Scientist: The target is a diguanylate cyclase from Thalassovita, possibly just one domain: MSTSEALATALSDAVKAHSAWKMRLRRAATSKEQNLPVDTICRDDCCKFGKWLYALPADIRNTADAQKVRALHADFHKEAGHVAQQINDAQFSTALDYLNGDNYTNTSRDLTRAVAAWKLNVLVKQSA

The starting nanobody, numbered sequentially like the target, is: QVQLQESGGGLVQAGGSLRLSCAASGRTDDIFAMGWFRQAPGKEREFVAAVEWRDGTTYNADSVKGRFTISRDNAKNTVSLQMNSLKPEDTAVYYCAAIDVGGSDGSLKDYWGQGTQVTVSS

A model of the two together, with the target as the first chain:
Amino acid sequence: MSTSEALATALSDAVKAHSAWKMRLRRAATSKEQNLPVDTICRDDCCKFGKWLYALPADIRNTADAQKVRALHADFHKEAGHVAQQINDAQFSTALDYLNGDNYTNTSRDLTRAVAAWKLNVLVKQSA
Amino acid sequence: QVQLQESGGGLVQAGGSLRLSCAASGRTDDIFAMGWFRQAPGKEREFVAAVEWRDGTTYNADSVKGRFTISRDNAKNTVSLQMNSLKPEDTAVYYCAAIDVGGSDGSLKDYWGQGTQVTVSS
């Protein structure tokens, strides 16, 4: 598998992993499962994609696409951590409303679109 | 979830023109970009052209710049590739591709057509 194919695959896996967060948090809120590891959830360097991003070679990691995705990925984990804190505070209906709200939804959408843009640029540069 | 159907391939003489079309069907609301790749016998698949769906930004490989023009029709969910000044080295199977940003589940998925043969005779 080429370096470009590996990068494109990792980008797709990242979005898949992040779409699963909404279901995990919704399930925790509906089942009233508290004691979520907020300190871990809110960090962008504890998940598989985050570890992969920070381990990228500098010439890839420092591109505008990679920097934008890293920043939006960090924003997403702040949103996920916020919801996890609401659940730990027994604010279950508030957490469920937040997951459907504009802040969470727009942050998730912006991340997905930034990843798609990076993937497109990887595919385009393959031909140069 | 998304099906891509190419049309418009065929045999054409060098210097001639051909127009490829690709229609997307299924759940098309979240297409981020569509485009074309090609693969000649014994070679790796290479990027040809793409268009971003929301803002219409286009991209072309250097080997086709000035000769190929990609365009979209949002109403029909169709992307077209106008190929002018065709050369024998443009002979390949041309694949339509789409990047989809996942609708309600938020996933990022690639979709590919079955390909259409373009043959440019000298």

Colleague: Every structure and outcome here reflects a model's prediction rather than a laboratory measurement.

Scientist: What happens with glutamate 52 to lysine and arginine 54 to serine in CDR2, plus glycine 106 to glutamate in CDR3?

Colleague: That mutant is predicted to bind better and becomes the working design. Lys52 keeps its predecessor's contact with target Leu120, while Ser54 removes a positive charge near target Arg113. Where glycine only grazed the surface, Glu106 meets target Ser108 and Arg109 and forms a salt bridge with Arg113. Binder Asp30 also pairs with that arginine, and binder Phe32 and Ala33 reach target Leu120. Better charge matching may help, though no replacement is isolated.

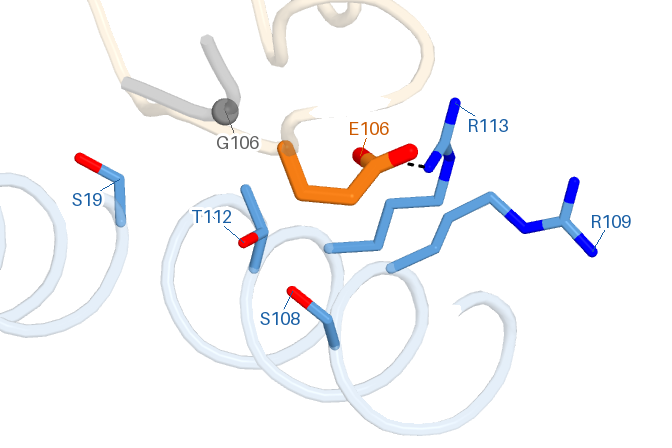
Glycine 106 to glutamate near target Arg109 and Arg113, with old side chains gray, new ones orange and target residues blue. Each close-up shows one of several predicted models, with close polar atoms joined by dashes; a bond that most other predictions lack is treated as absent in the text.

Scientist: And phenylalanine 32 to arginine in CDR1, with serine 107 to glycine and aspartate 110 to valine in CDR3?

Colleague: They are predicted to destabilize the complex severely. No reliable binding arrangement emerges. Phe32 covered target Ala116, Ala117 and Leu120, a nonpolar patch probably unsuited to arginine, and valine cannot reproduce Asp110's salt bridge to target Lys119.

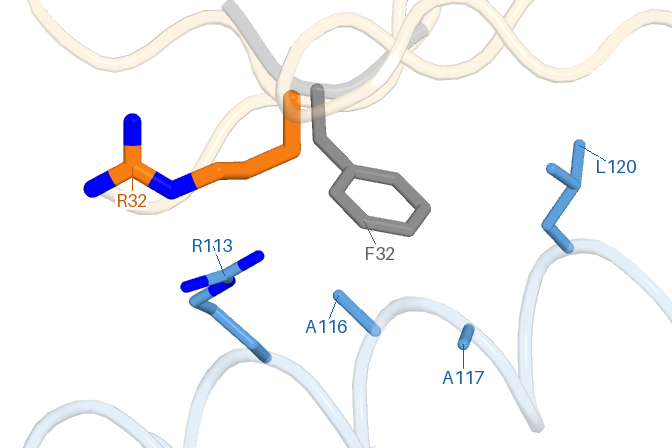
Phenylalanine 32 to arginine near target Ala116, Ala117 and Leu120.

Scientist: What about phenylalanine 32 to arginine, serine 107 to tyrosine and aspartate 110 to tryptophan?

Colleague: This comes out far behind in the prediction, again without a dependable placement. Added aromatic bulk apparently cannot compensate for losing Phe32's ring and Asp110's charge.

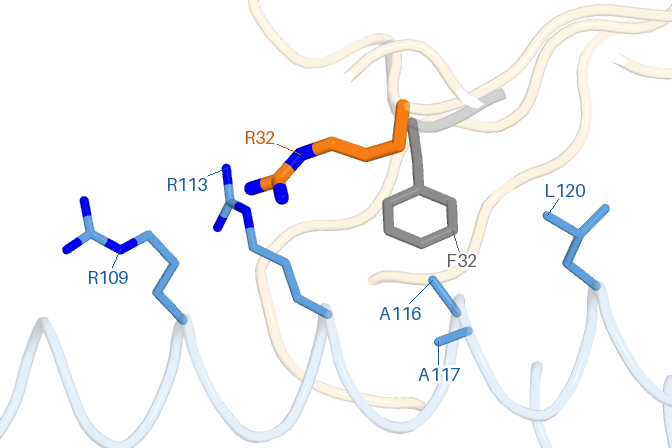
Phenylalanine 32 to arginine, overlaid on the earlier pose, near target Arg113 and Leu120.

Scientist: Within CDR3, how about serine 104 to tyrosine, glutamate 106 to tyrosine and serine 107 to valine?

Colleague: The calculation disfavors them. Tyr106 trades the salt bridge for contact with target Thr105 and a backbone hydrogen bond to Thr112. Binder position 104 still finds no steady partner and 107 remains peripheral, so their extra bulk seems to buy nothing.

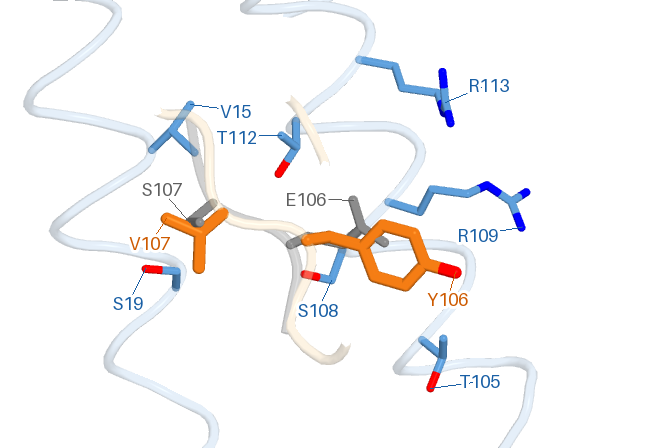
Glutamate 106 to tyrosine and serine 107 to valine near target Thr105, Arg109 and Thr112.

Scientist: Alanine 33 to leucine in CDR1, with valine 101 to isoleucine and glutamate 106 to alanine in CDR3?

Colleague: These are predicted to diminish binding. Ile101 keeps valine's contacts with target Thr112 and Arg113, but the nanobody repositions. Binder residues 32, 33 and 52 loosen their hold on target Leu120, and both salt bridges to Arg113 disappear, despite new contacts elsewhere. Leucine may be too large at 33.

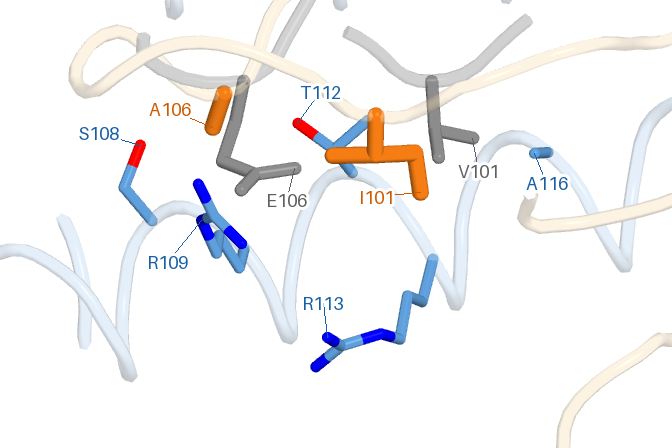
Glutamate 106 to alanine and valine 101 to isoleucine near target Thr112 and Arg113.

Scientist: Tyrosine 59 to valine in CDR2 and leucine 108 to lysine in CDR3?

Colleague: The pair is predicted to bind much worse. Tyr59 spanned target Leu120 and Val124, whereas valine reaches only Val124. Leu108 touched target Ser12, Val15 and Ala116, while lysine retains only Val15. The nanobody moves, plausibly because two hydrophobic anchors weaken together.

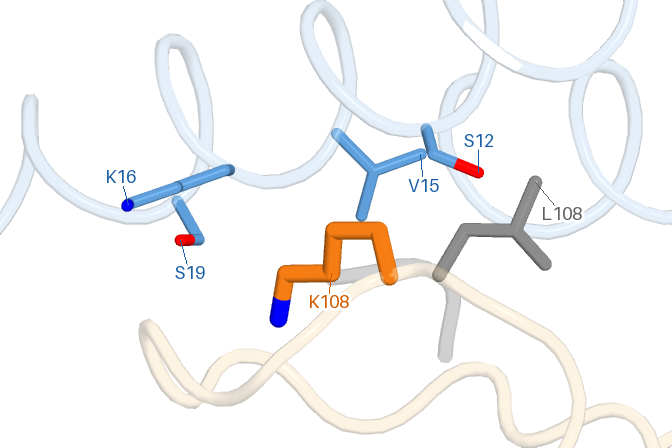
Leucine 108 to lysine, with the old binder overlaid on the new pose, near target Ser12 and Val15.

Scientist: Glutamate 106 to glutamine, serine 107 to glutamine and leucine 108 to valine?

Colleague: Predicted binding is essentially unchanged, so the working design stays. Gln106 loses the salt bridge but hydrogen bonds to target Ser108 and Thr112, and Gln107 bonds to target Ser19. Binder Val108 keeps nonpolar contact with target Val15 and Ala116 and adds Val115, which may explain the tolerance.

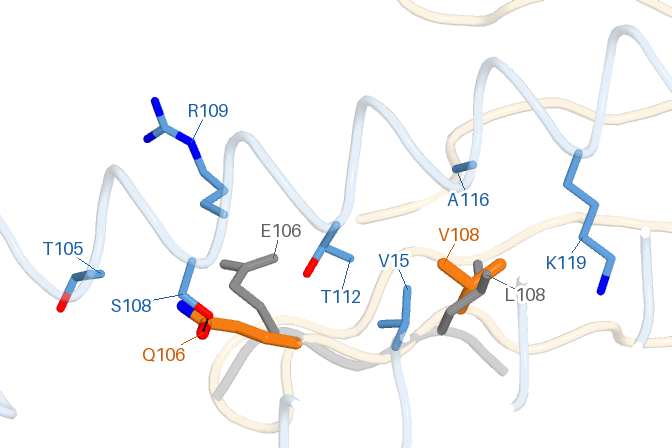
Leucine 108 to valine and glutamate 106 to glutamine near target Val15, Ser108 and Ala116.

Scientist: Glutamate 106 to glycine with serine 107 to threonine?

Colleague: They come out level in the prediction. Gly106 offers only a backbone hydrogen bond to target Thr112, and Thr107 skims the surface as serine did. Glu106's salt bridge therefore looks dispensable, and its loss alone probably doesn't explain the earlier setbacks.

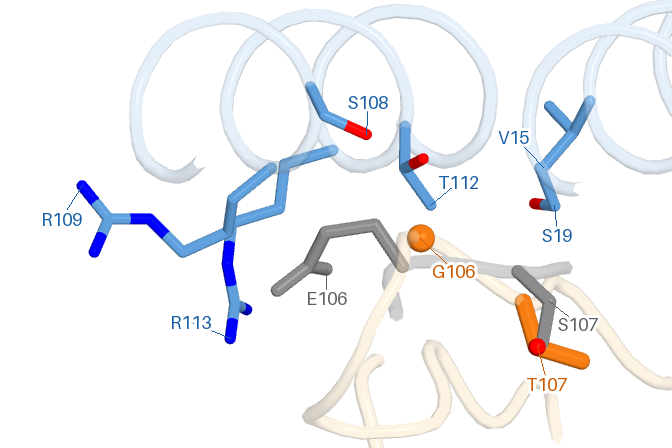
Glutamate 106 to glycine and serine 107 to threonine near target Thr112 and Arg113.

Scientist: Phenylalanine 32 to tryptophan and alanine 33 to glutamate?

Colleague: The calculation strongly disfavors that mutant. It yields no trustworthy complex. Both original residues lay against target Leu120, where a larger ring might crowd and a carboxylate would be costly to bury.

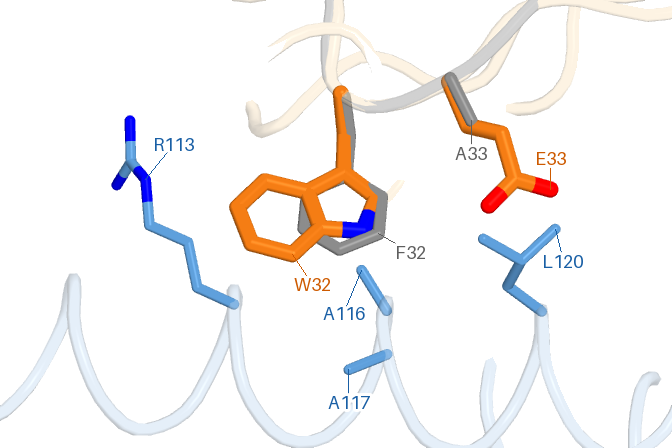
Phenylalanine 32 to tryptophan and alanine 33 to glutamate, overlaid on the earlier pose, near target Leu120.

Scientist: Phenylalanine 32 to tyrosine, tyrosine 59 to threonine and serine 104 to tyrosine?

Colleague: Together they are predicted to diminish binding sharply. Binder positions 32 and 59 both let go of target Leu120, as does binder Ala33, and Tyr104 finds no lasting partner. Uncovering that leucine is the likely cost.

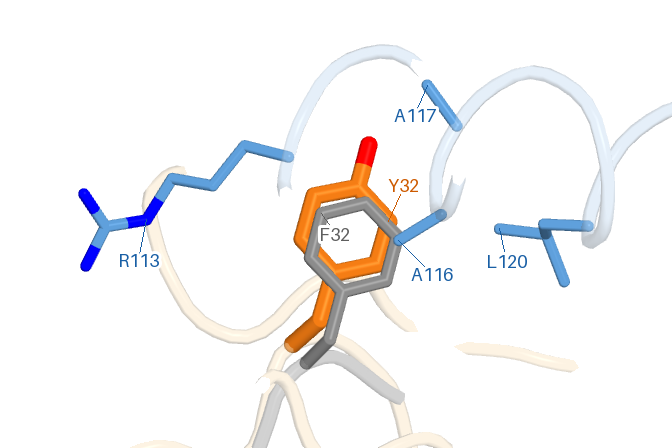
Phenylalanine 32 to tyrosine near target Ala116, Ala117 and Leu120.

Scientist: Phenylalanine 32 to leucine, with aspartate 105 to glutamate in CDR3?

Colleague: This one is predicted to bind worse. Leu32 retains target Ala116 but misses Ala117 and Leu120, while position 105 loses a faint touch on target Ser19. Hydrophobicity alone seems insufficient at 32 without the ring's breadth.

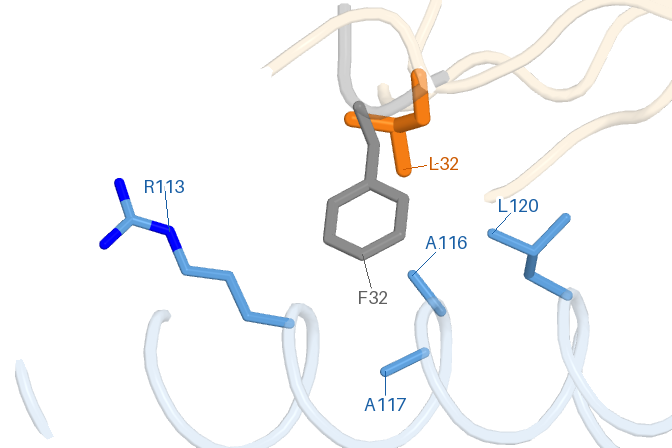
Phenylalanine 32 to leucine near target Ala116, Ala117 and Leu120.

Scientist: Phenylalanine 32 to leucine, tyrosine 59 to alanine and serine 107 to glycine?

Colleague: They are predicted to destabilize the complex greatly. The model cannot place the nanobody with confidence, perhaps because both rings that covered target Leu120 are gone.

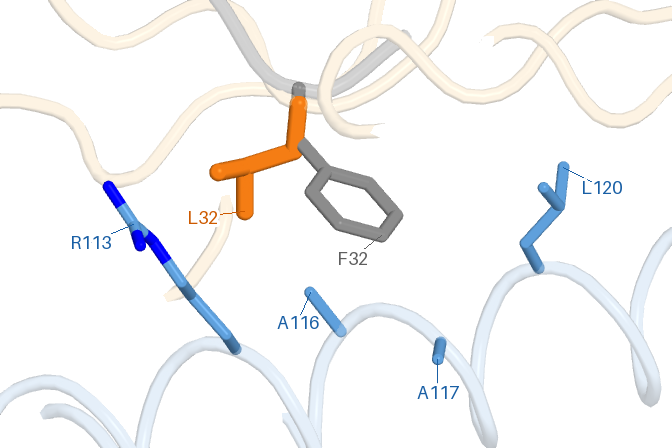
Phenylalanine 32 to leucine near target Arg113, Ala116 and Leu120.

Scientist: Aspartate 105 to glutamate and serine 107 to glutamate?

Colleague: The calculation neither favors nor disfavors them. Both positions still only brush the target around Ser19. That tolerance points toward Leu32 as the problem in the earlier mutant carrying Glu105.

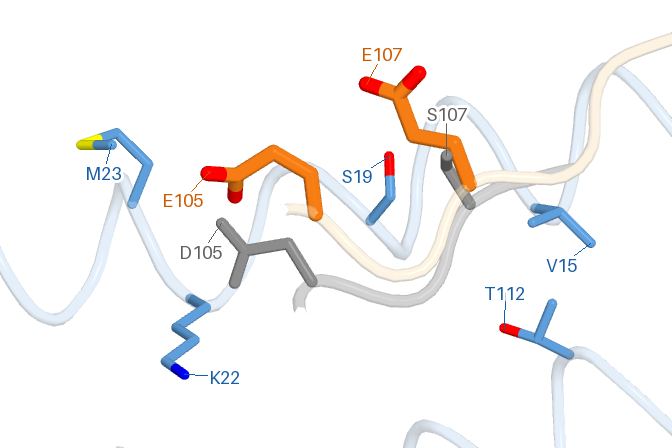
Serine 107 and aspartate 105 to glutamate near target Val15, Ser19 and Thr112.

Scientist: Tyrosine 59 to leucine, serine 104 to aspartate and leucine 108 to asparagine?

Colleague: This mutant falls far behind in the prediction. Leu59 keeps both of tyrosine's partners and Asp104 grazes target Ser19, but Asn108 holds only target Val15, and binder Asp30 loses its salt bridge. A polar amide probably suits the patch beneath binder position 108 poorly.

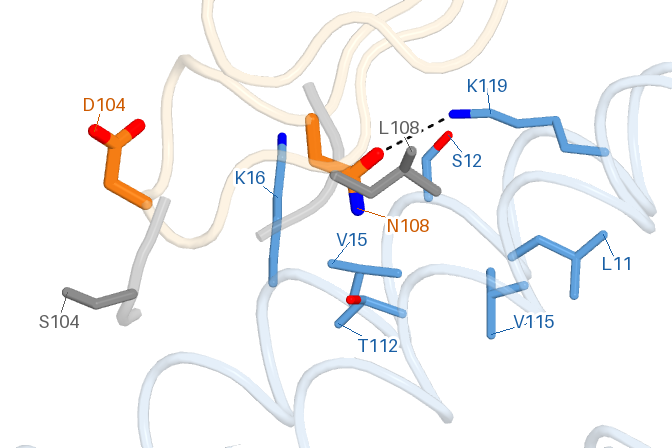
Leucine 108 to asparagine and serine 104 to aspartate near target Ser12, Val15 and Val115.

Scientist: In CDR3, isoleucine 99 to leucine and serine 107 to threonine?

Colleague: They are predicted to boost binding, and both enter the working design. Isoleucine only grazed target Ala116, whereas Leu99 rests against target Lys119 and Leu120. Binder Leu108 also reaches that lysine. Thr107 remains marginal, so leucine's different branching is the likelier contributor.

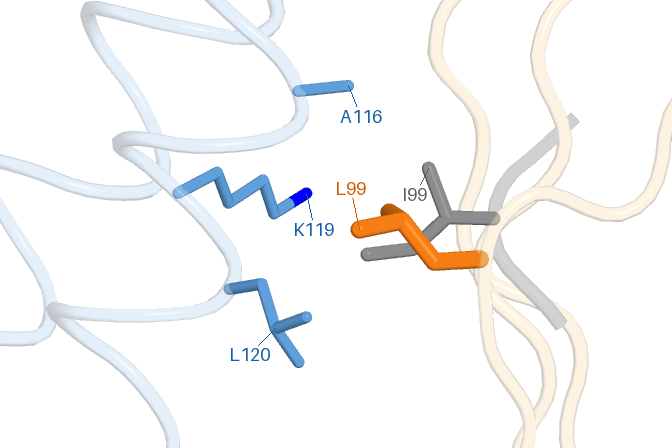
Isoleucine 99 to leucine near target Ala116, Lys119 and Leu120.

Scientist: From there, leucine 99 to histidine and aspartate 105 to glutamate?

Colleague: The pair is predicted to bind far worse. His99 makes no consistent contact, and binder Ala33 loses target Leu120. Glu105 stays peripheral and was tolerated before, which implicates a polar ring in a hydrophobic spot.

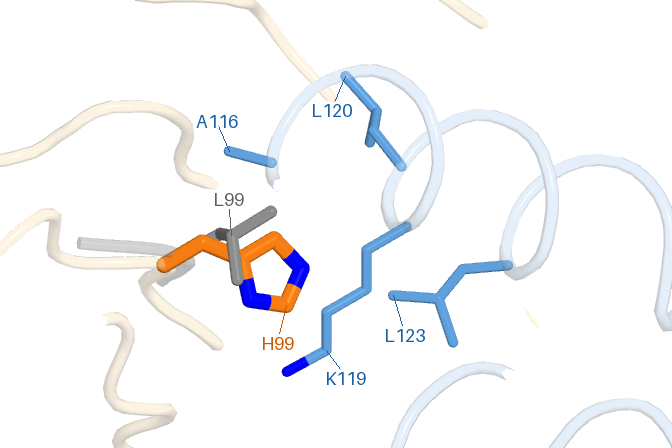
Leucine 99 to histidine near target Lys119, Leu120 and Leu123.

Scientist: Lysine 52 to leucine and valine 101 to isoleucine?

Colleague: These come out behind in the prediction. Leu52 still touches target Leu120, and Ile101 still meets target Thr112 and Arg113, so the contacts don't explain it.

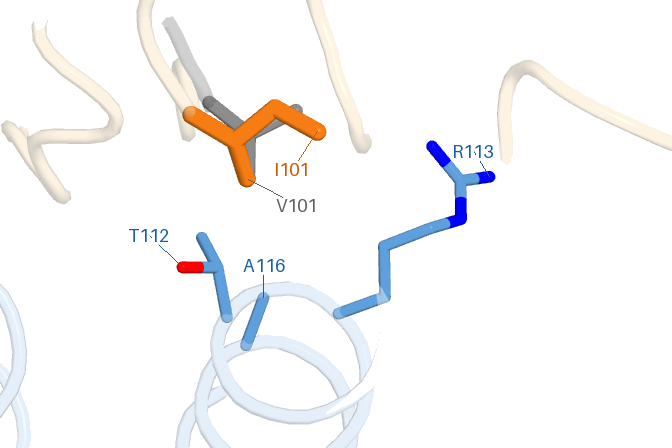
Valine 101 to isoleucine near target Thr112, Arg113 and Ala116.

Scientist: Tyrosine 59 to threonine and leucine 99 to valine?

Colleague: They are heavily disfavored by the calculation. Thr59 keeps only target Val124, Val99 merely skims target Ala116, and binder Phe32 slips off target Leu120. Both shorter side chains apparently lack the reach to cover that leucine.

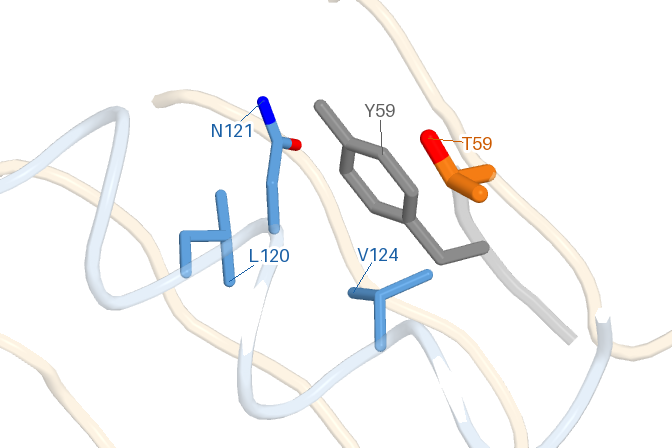
Tyrosine 59 to threonine near target Leu120, Asn121 and Val124.

Scientist: Which design is best overall?

Colleague: The one carrying Lys52, Ser54, Leu99, Glu106 and Thr107. It is predicted to bind far better than the start, with moderate confidence in the interface: QVQLQESGGGLVQAGGSLRLSCAASGRTDDIFAMGWFRQAPGKEREFVAAVKWSDGTTYNADSVKGRFTISRDNAKNTVSLQMNSLKPEDTAVYYCAALDVGGSDETLKDYWGQGTQVTVSS

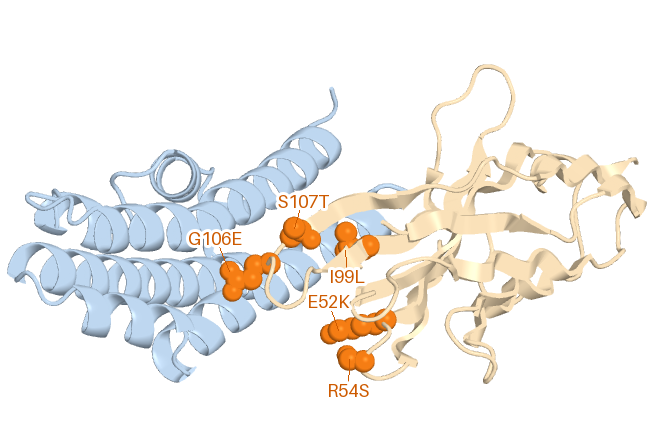
The final complex, with target pale blue, binder pale orange and changed side chains as orange spheres.

Scientist: What does this target want from a binder?

Colleague: The predictions favor close nonpolar cover around target Leu120, from binder Phe32, small Ala33, aromatic Tyr59 and Leu99, with Lys52 alongside. They also favor an aliphatic residue at binder position 108 against target Val15, Val115 and Ala116, and keeping binder Val101 by target Thr112, framework Phe47 by target Val124, and Asp110 paired with target Lys119. Binder positions 105 to 107 accept several polar side chains.

Because replacements came in groups, individual roles remain inferences. Still, the predictions argue against changing binder Phe32, enlarging Ala33, shortening residues 59 or 99, or putting polar groups at 99 or 108.